The target was a DUF721 domain-containing protein from an unclassified gammaproteobacterium, possibly a single domain of the full protein. Its site lay mostly along the N-terminal helices and loops, a run of hydrophobic side chains bordered by lysines and other polar residues.

Target sequence: MIMKKISSFIPKHLAKKSLLIGKFESYINQNFPKEIISEINVINISGSTLILGCKKSSFATLMRFEKDKYIHILKKNDFLDIDDIKIIVNT

Starting minibinder, 93 residues: PSIKEARQAKAAFKIESQELINGKYSEKEKYFRIRYFVFAALAFSKKSELKRIKRVAPKALRSGSSKMFKKNINKLLDLANSIVNRFIKEKSQ

Predicted complex (target, then binder):
């Protein structure tokens, strides 16, 4: 019997979204300040808005203050235009 | 999805849960693997089951100890099995 990985059961539209989220995780790892990379993760993509999670509300406040800086970095990617980020605190 | 695929998925959920519990993965790796686990479970789910999935998965990601992580991964596995068992039952009627 062939053993299938759980990825083979993912609905196609969710697999496409998961791929895109992974691309943004890699892009952030390569292009964001190292102090930030460990504090955030990509949760979702909604239209042109990238939804980021972080554990600390104080860190989320700092990122929101510098939102335009991060959007500028994200706009240089070559796979999806991002107009905004939304930061969610996941405690 | 078919009944055959649902049975294959149950085996895959069990194996993935064991790998998550026994493996030494970074927080980012756990996040991706739990996301894939959830998305695979959604292939068999109904709309009414979404609330339970949304409740259980974040708890696993927020686990502060290996004991709590194991507990929460087992809850996620129980939920996935419940979803797949319900799917098989409805398809058999």
């Amino acid at each position: 019997m062939i053993m299938k990985k759980i990825s083979s059961f993912i609905p196609k539209h969710l697999a496409k979204k998961s791929l895109l989220i992974g691309k943004f995780e890699s892009y952030i790892n390569q292009n964001f300040p190292k102090e930030i990379i460990s504090e955030i993760n990509v949760i979702n993509i909604s239209g042109s808005t990238l939804i980021l999670g972080c554990k600390k509300s104080s860190f989320a406040t700092l990122m929101r203050f510098e939102k335009d800086k991060y959007i500028h970095i994200l706009k240089k990617n070559d796979f999806l235009d991002i107009d905004d980020i939304k930061i969610i605190v996941n405690t | 999805p078919s009944i055959k695929e649902a049975r294959q998925a149950k085996a895959a959920f069990k194996i993935e849960s064991q790998e998550l519990i026994n493996g030494k993965y970074s927080e980012k790796e756990k996040y991706f693997r739990i996301r894939y686990f959830v998305f695979a479970a959604l292939a068999f789910s109904k709309k009414s089951e979404l609330k339970r999935i949304k409740r259980v998965a974040p708890k696993a990601l927020r686990s502060g100890s290996s004991k709590m992580f194991k507990k929460n991964i087992n809850k996620l596995l129980d939920l996935a099995n419940s979803i797949v068992n319900r799917f098989i039952k409805e398809k058999s009627q």

Nothing here was measured: every structure and outcome came from computational prediction.

In the starting model, the binder's first helix covered target M3, K4, I6 and F9. Its second helix shared I6 and F9 and ran along target I10, L14, S18, I21 and E25, while its third reached the target's C-terminus. Each design was made from, and compared with, the best so far, the incumbent.

The first design carried F44L, in helix 2, where the phenylalanine had rested against target F9. The mutation left the binder's predicted hold looser than the incumbent's. The variant could not be placed on the target with confidence. Leucine is hydrophobic too, but perhaps could not replace the broad contact between two aromatic rings.

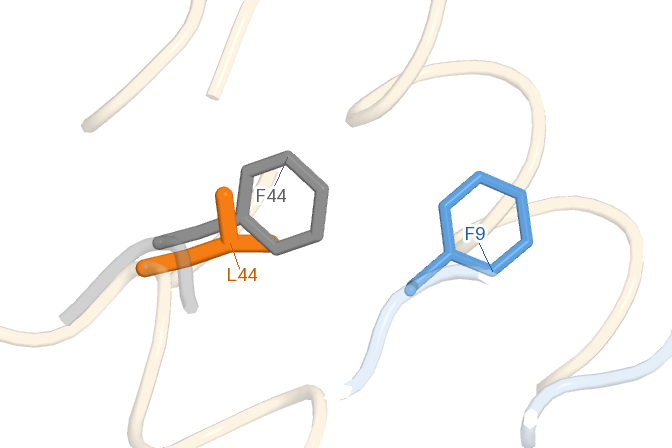
F44L overlaid on the earlier pose beside target F9, with the old side chain gray, the new one orange and the target blue. Each close-up shows one of several predicted models, with close polar atoms joined by dashes; the text follows the consensus of the predictions, so the two can differ.

A12Y put a ring on helix 1 where alanine had touched target F9. This binder was predicted to underperform the incumbent. No reliable arrangement emerged, plausibly because the helix lay too close to the target to admit a tyrosine.

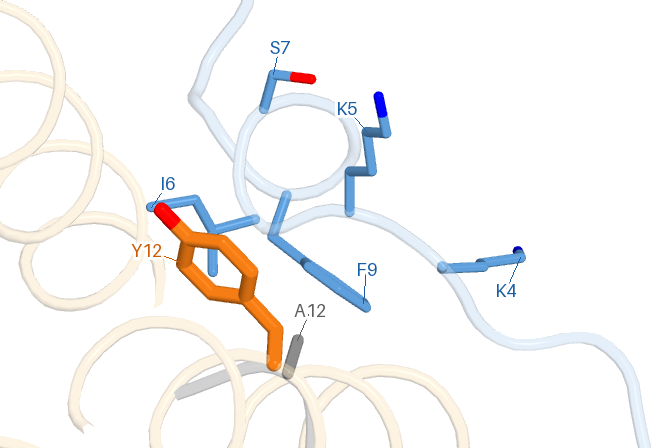
A12Y overlaid on the earlier pose, near target K4, I6 and F9.

F39Y added a hydroxyl to a helix 2 ring that lay against target I10, L14 and S18. The computed outcome was a gain, and this design became the incumbent. Tyrosine kept the same partners, while binder Y31 picked up target I43 and binder Y36 picked up target S7. The hydroxyl may have suited the polar edge of this patch, although no hydrogen bond was seen for it.

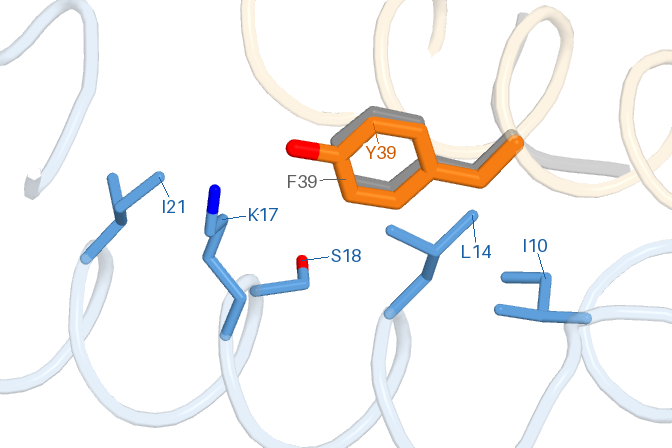
F39Y among target I10, L14, K17, S18 and I21.

A43L enlarged the helix 2 alanine that sat against target P11. It left the modelled grip much looser. The complex had no dependable geometry, which suggested that there was room against the proline for a methyl group but not for a branched chain.

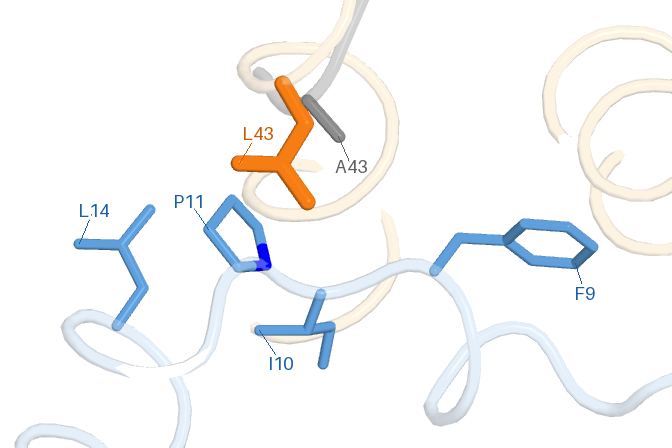
A43L overlaid on the earlier pose, near target F9, I10, P11 and L14.

The next design combined A12L with R62A. Binder A12 had touched target F9, and R62, in helix 3, had lain against target T91 and hydrogen-bonded to its backbone. In the prediction, this binder fell far short of the incumbent and found no convincing placement. Crowding at position 12, loss of the arginine's contact, or both could have been responsible.

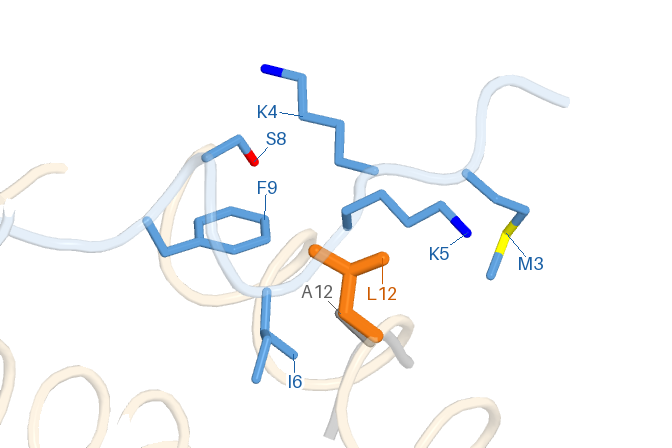
A12L overlaid on the earlier pose, near target M3, K4, I6 and F9.

L42P replaced a helix 2 leucine that had contacted target L14. The predicted result was a large loss, with no trustworthy bound structure. Proline lacks the amide hydrogen needed within a helix, so it probably distorted this central binding helix as well as removing a hydrophobic contact.

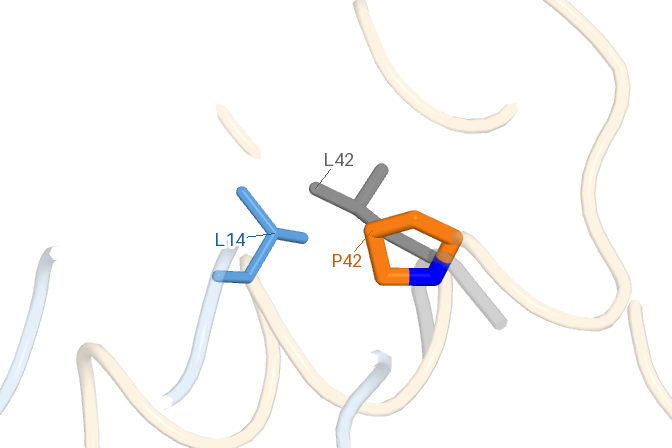
L42P overlaid on the earlier pose, beside target L14.

Y36E put an acid on helix 2 where tyrosine had touched target S7, I10 and S18. The predicted hold became much tighter, and the mutation was carried forward. Glutamate kept only the I10 contact. Elsewhere, binder K28 gained a hydrogen bond to target N41, and binder Y31 lost its packing and backbone hydrogen bond with target V42. These contacts did not explain so large a gain. A slimmer side chain may have let the helix settle, or its charge may have suited the target's lysine-rich N-terminal region.

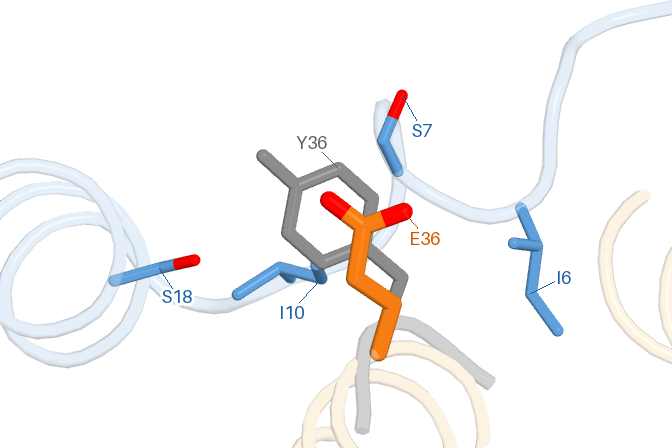
Y36E with target I6, S7, I10 and S18.

P58R changed a helix 3 proline that had no persistent contact with the target. The binder was computed to perform far below the incumbent. Arginine found no steady partner either, yet binder K28 lost its hydrogen bonds to target N41 and the I40 backbone, and binder F44 came off target F9. The effect seemed indirect, perhaps through the shape or packing of helix 3.

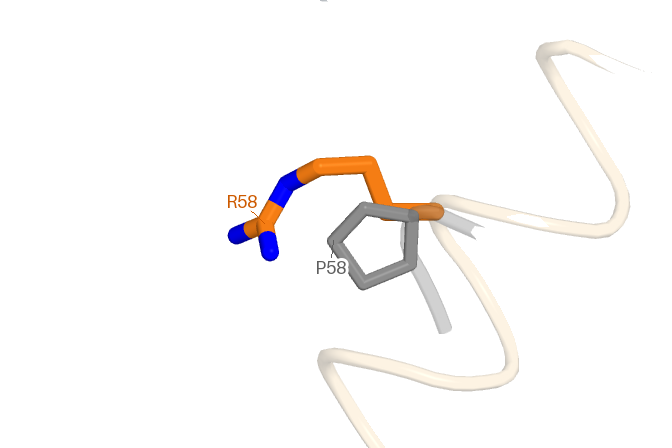
P58R, with no target residue close enough to draw.

Y39F and P58R were then made together, removing the hydroxyl from the ring on target I10, L14 and S18 and replacing the same proline. The modelled outcome was a heavy loss, and the binding mode was uncertain. Both fitted the earlier preferences for tyrosine and proline, though the share due to each mutation was unknown.

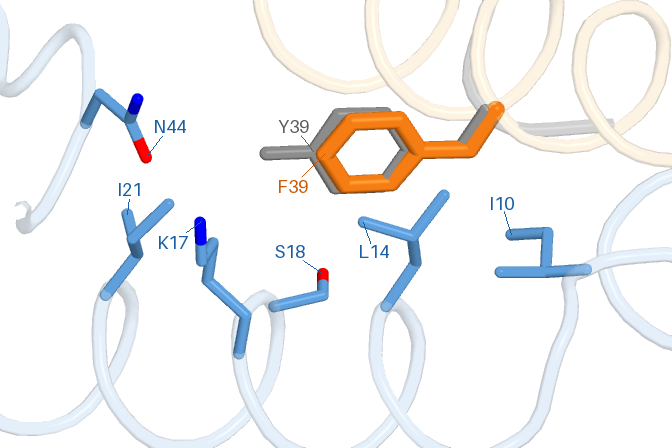
Y39F overlaid on the earlier pose, near target I10, L14, K17 and S18.

Q8E came with Y31R. Binder Q8, in helix 1, had lain against target K4 and F9, and binder Y31, in helix 2, against target N41 and I43. The pair tightened the predicted hold and gave a new incumbent. E8 kept its packing and added a salt bridge to target K4, while R31 stayed on target N41 and bridged to target E25. Binder R35 gained a hydrogen bond to target S18, although binder K28 lost those to target I40 and N41, and binder R62 its bond to target T91. Charge pairing was the likely benefit, but neither mutation could be credited alone.

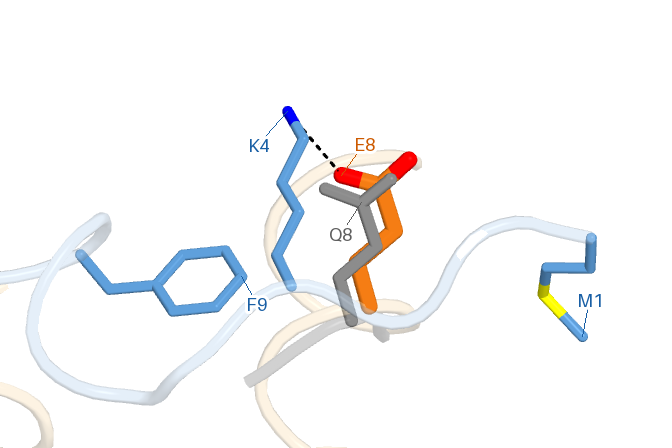
Q8E with target M1, K4 and F9.

E8F exchanged that new glutamate, which paired with target K4 and touched F9, for an aromatic ring. This binder was predicted to do far worse than the incumbent, and it could not be docked reliably. Phenylalanine cannot form the salt bridge, and it may have been too bulky for a spot that had accepted glutamine and glutamate.

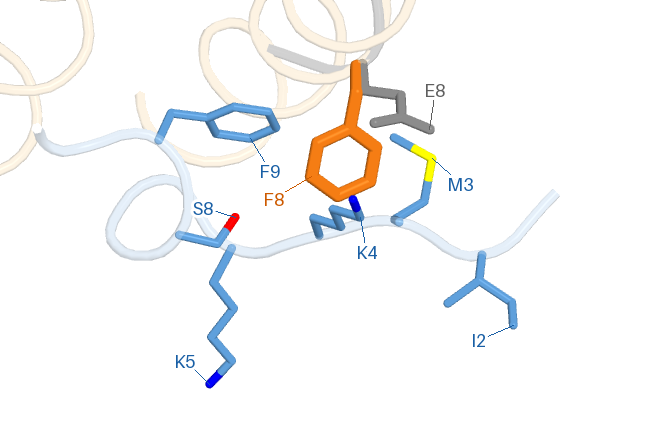
E8F overlaid on the earlier pose, near target M3, K4 and F9.

F13M altered a helix 1 residue that rested on target I6. The computed result was a wash, so the incumbent stayed. Methionine still met I6. Binder A12 gained contact with target F9 as binder F44 lost it, and binder R62 recovered its hydrogen bond to the target T91 backbone. A flexible hydrophobic chain apparently served about as well as a ring here.

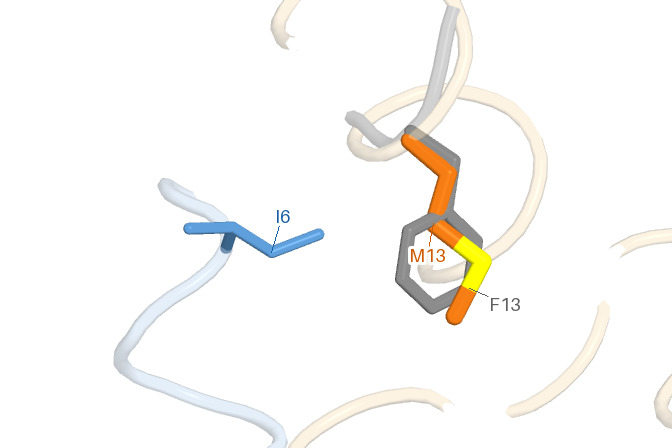
F13M beside target I6.

E36W placed an indole where the binder's glutamate had touched target I10. It left the expected hold far looser, with no well-defined complex. Since tyrosine had also ranked well below glutamate, this position seemed to disfavor aromatic bulk, to favor negative charge, or both.

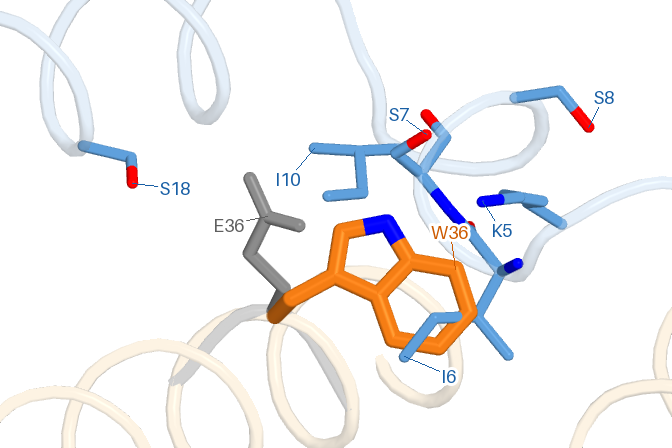
E36W overlaid on the earlier pose, near target I6, S7, I10 and S18.

Y39L was paired with E49D. The tyrosine had spanned target I10, L14 and S18, whereas binder E49, in helix 3, had no lasting target contact. The model put this binder far behind the incumbent. L39 reached I10 and L14 but not S18, and D49 remained unengaged. Binder R35 lost a hydrogen bond to target S18, and binder L42 left target L14. New contacts from binder A12 to target F9, and from binder K28 to target E25 and I37, did not compensate. Losing the ring was the likelier cause, though it was not tested alone.

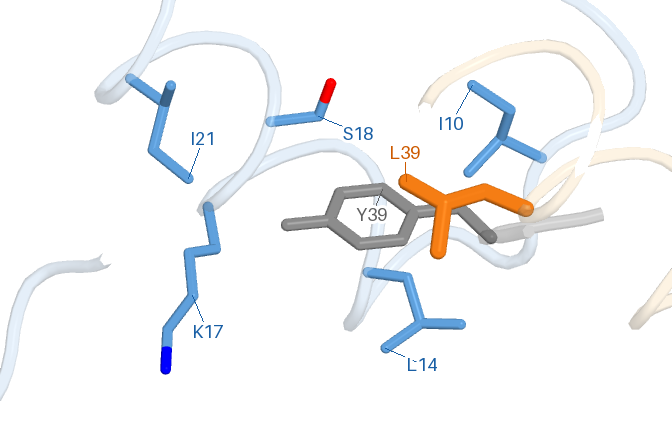
Y39L among target I10, L14, K17, S18 and I21.

R52G removed a helix 3 side chain that had no regular partner on the target. Predicted binding came out about even, and the mutation was not kept. Glycine made no steady contact either, and the only addition was binder A12 against target F9. The arginine appeared to contribute little to the interface.

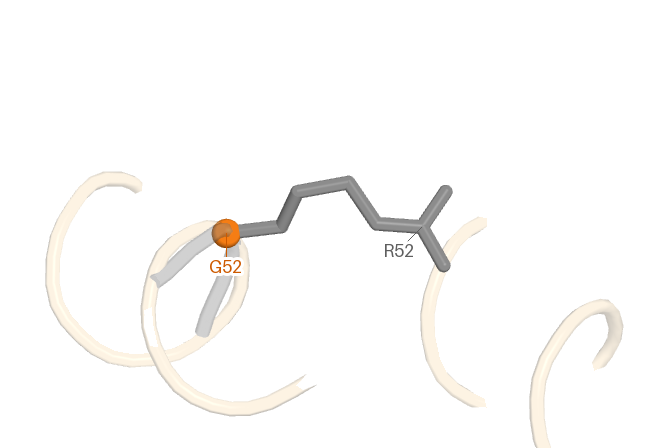
R52G, with no target residue near enough to show.

A12W returned to the helix 1 alanine, which in the incumbent touched target I6. The modelled hold was much weaker, and no credible placement was found. As with tyrosine, and with leucine in its double mutant, the simplest reading was lack of room.

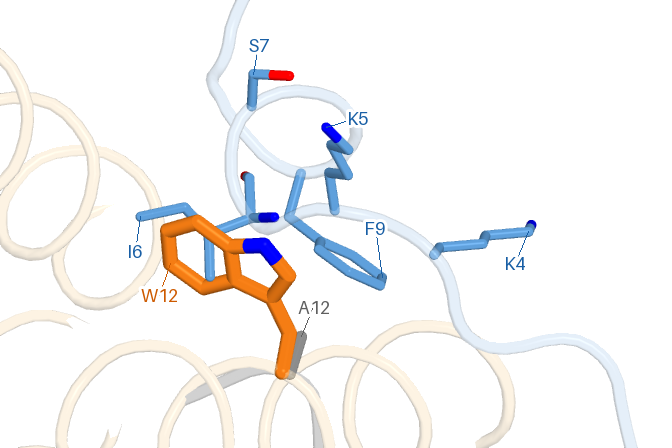
A12W overlaid on the earlier pose, near target K4, I6 and F9.

A9L and R35L were made together. Binder A9, in helix 1, had touched target F9, while binder R35, in helix 2, had lain along target I21 and hydrogen-bonded to the side chain and backbone of target S18. This binder was predicted to trail the incumbent by a wide margin, and its position on the target was unresolved. Leucine might have crowded F9 from position 9 and could not supply the arginine's hydrogen bonds at position 35, but the two effects could not be separated.

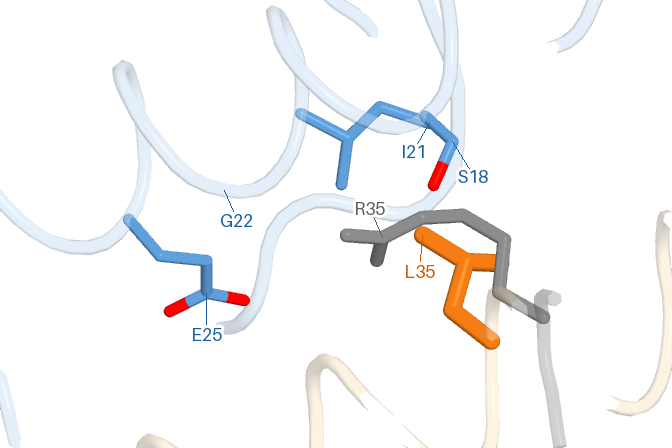
R35L with target S18, I21, G22 and E25.

The best design overall carried Q8E, Y31R, Y36E and F39Y. It was predicted to bind far better than the start, with a confidently modelled interface.

Final sequence: PSIKEAREAKAAFKIESQELINGKYSEKEKRFRIREFVYAALAFSKKSELKRIKRVAPKALRSGSSKMFKKNINKLLDLANSIVNRFIKEKSQ

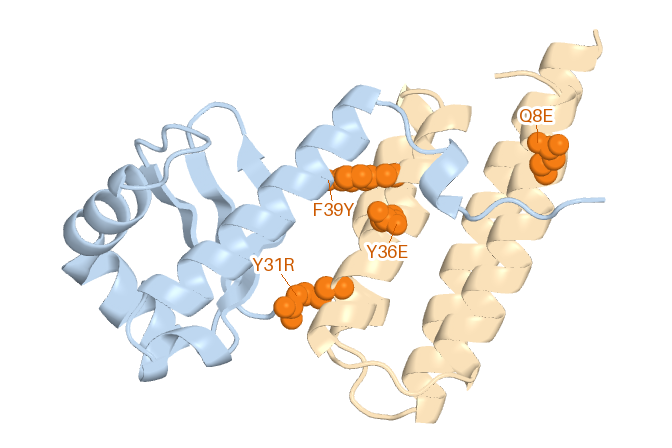
The whole final complex, with the target pale blue, the binder pale orange and the side chains that differ from the start as orange spheres.

The predictions favored a binder with a close-fitting hydrophobic center and a complementary polar rim. At the center, they preferred tyrosine at binder position 39 over target I10, L14 and S18, phenylalanine at 44 against target F9, and leucine at 42 on target L14. Either phenylalanine or methionine served at 13, against target I6. Small side chains were favored at binder positions 12 and 43, and possibly 9.

Around that center, glutamate was strongly favored at binder position 36. Binder E8 and R31, facing target K4 and E25, were favored as a pair. The best design also kept R35 on target S18 and R62 at the target's C-terminus, though neither was tested alone. The changes the predictions disfavored were added bulk at binder positions 12 and 43, aromatic rings at 8 and 36, proline at 42 within the central helix, and arginine in place of P58, which mattered despite making no steady contact with the target.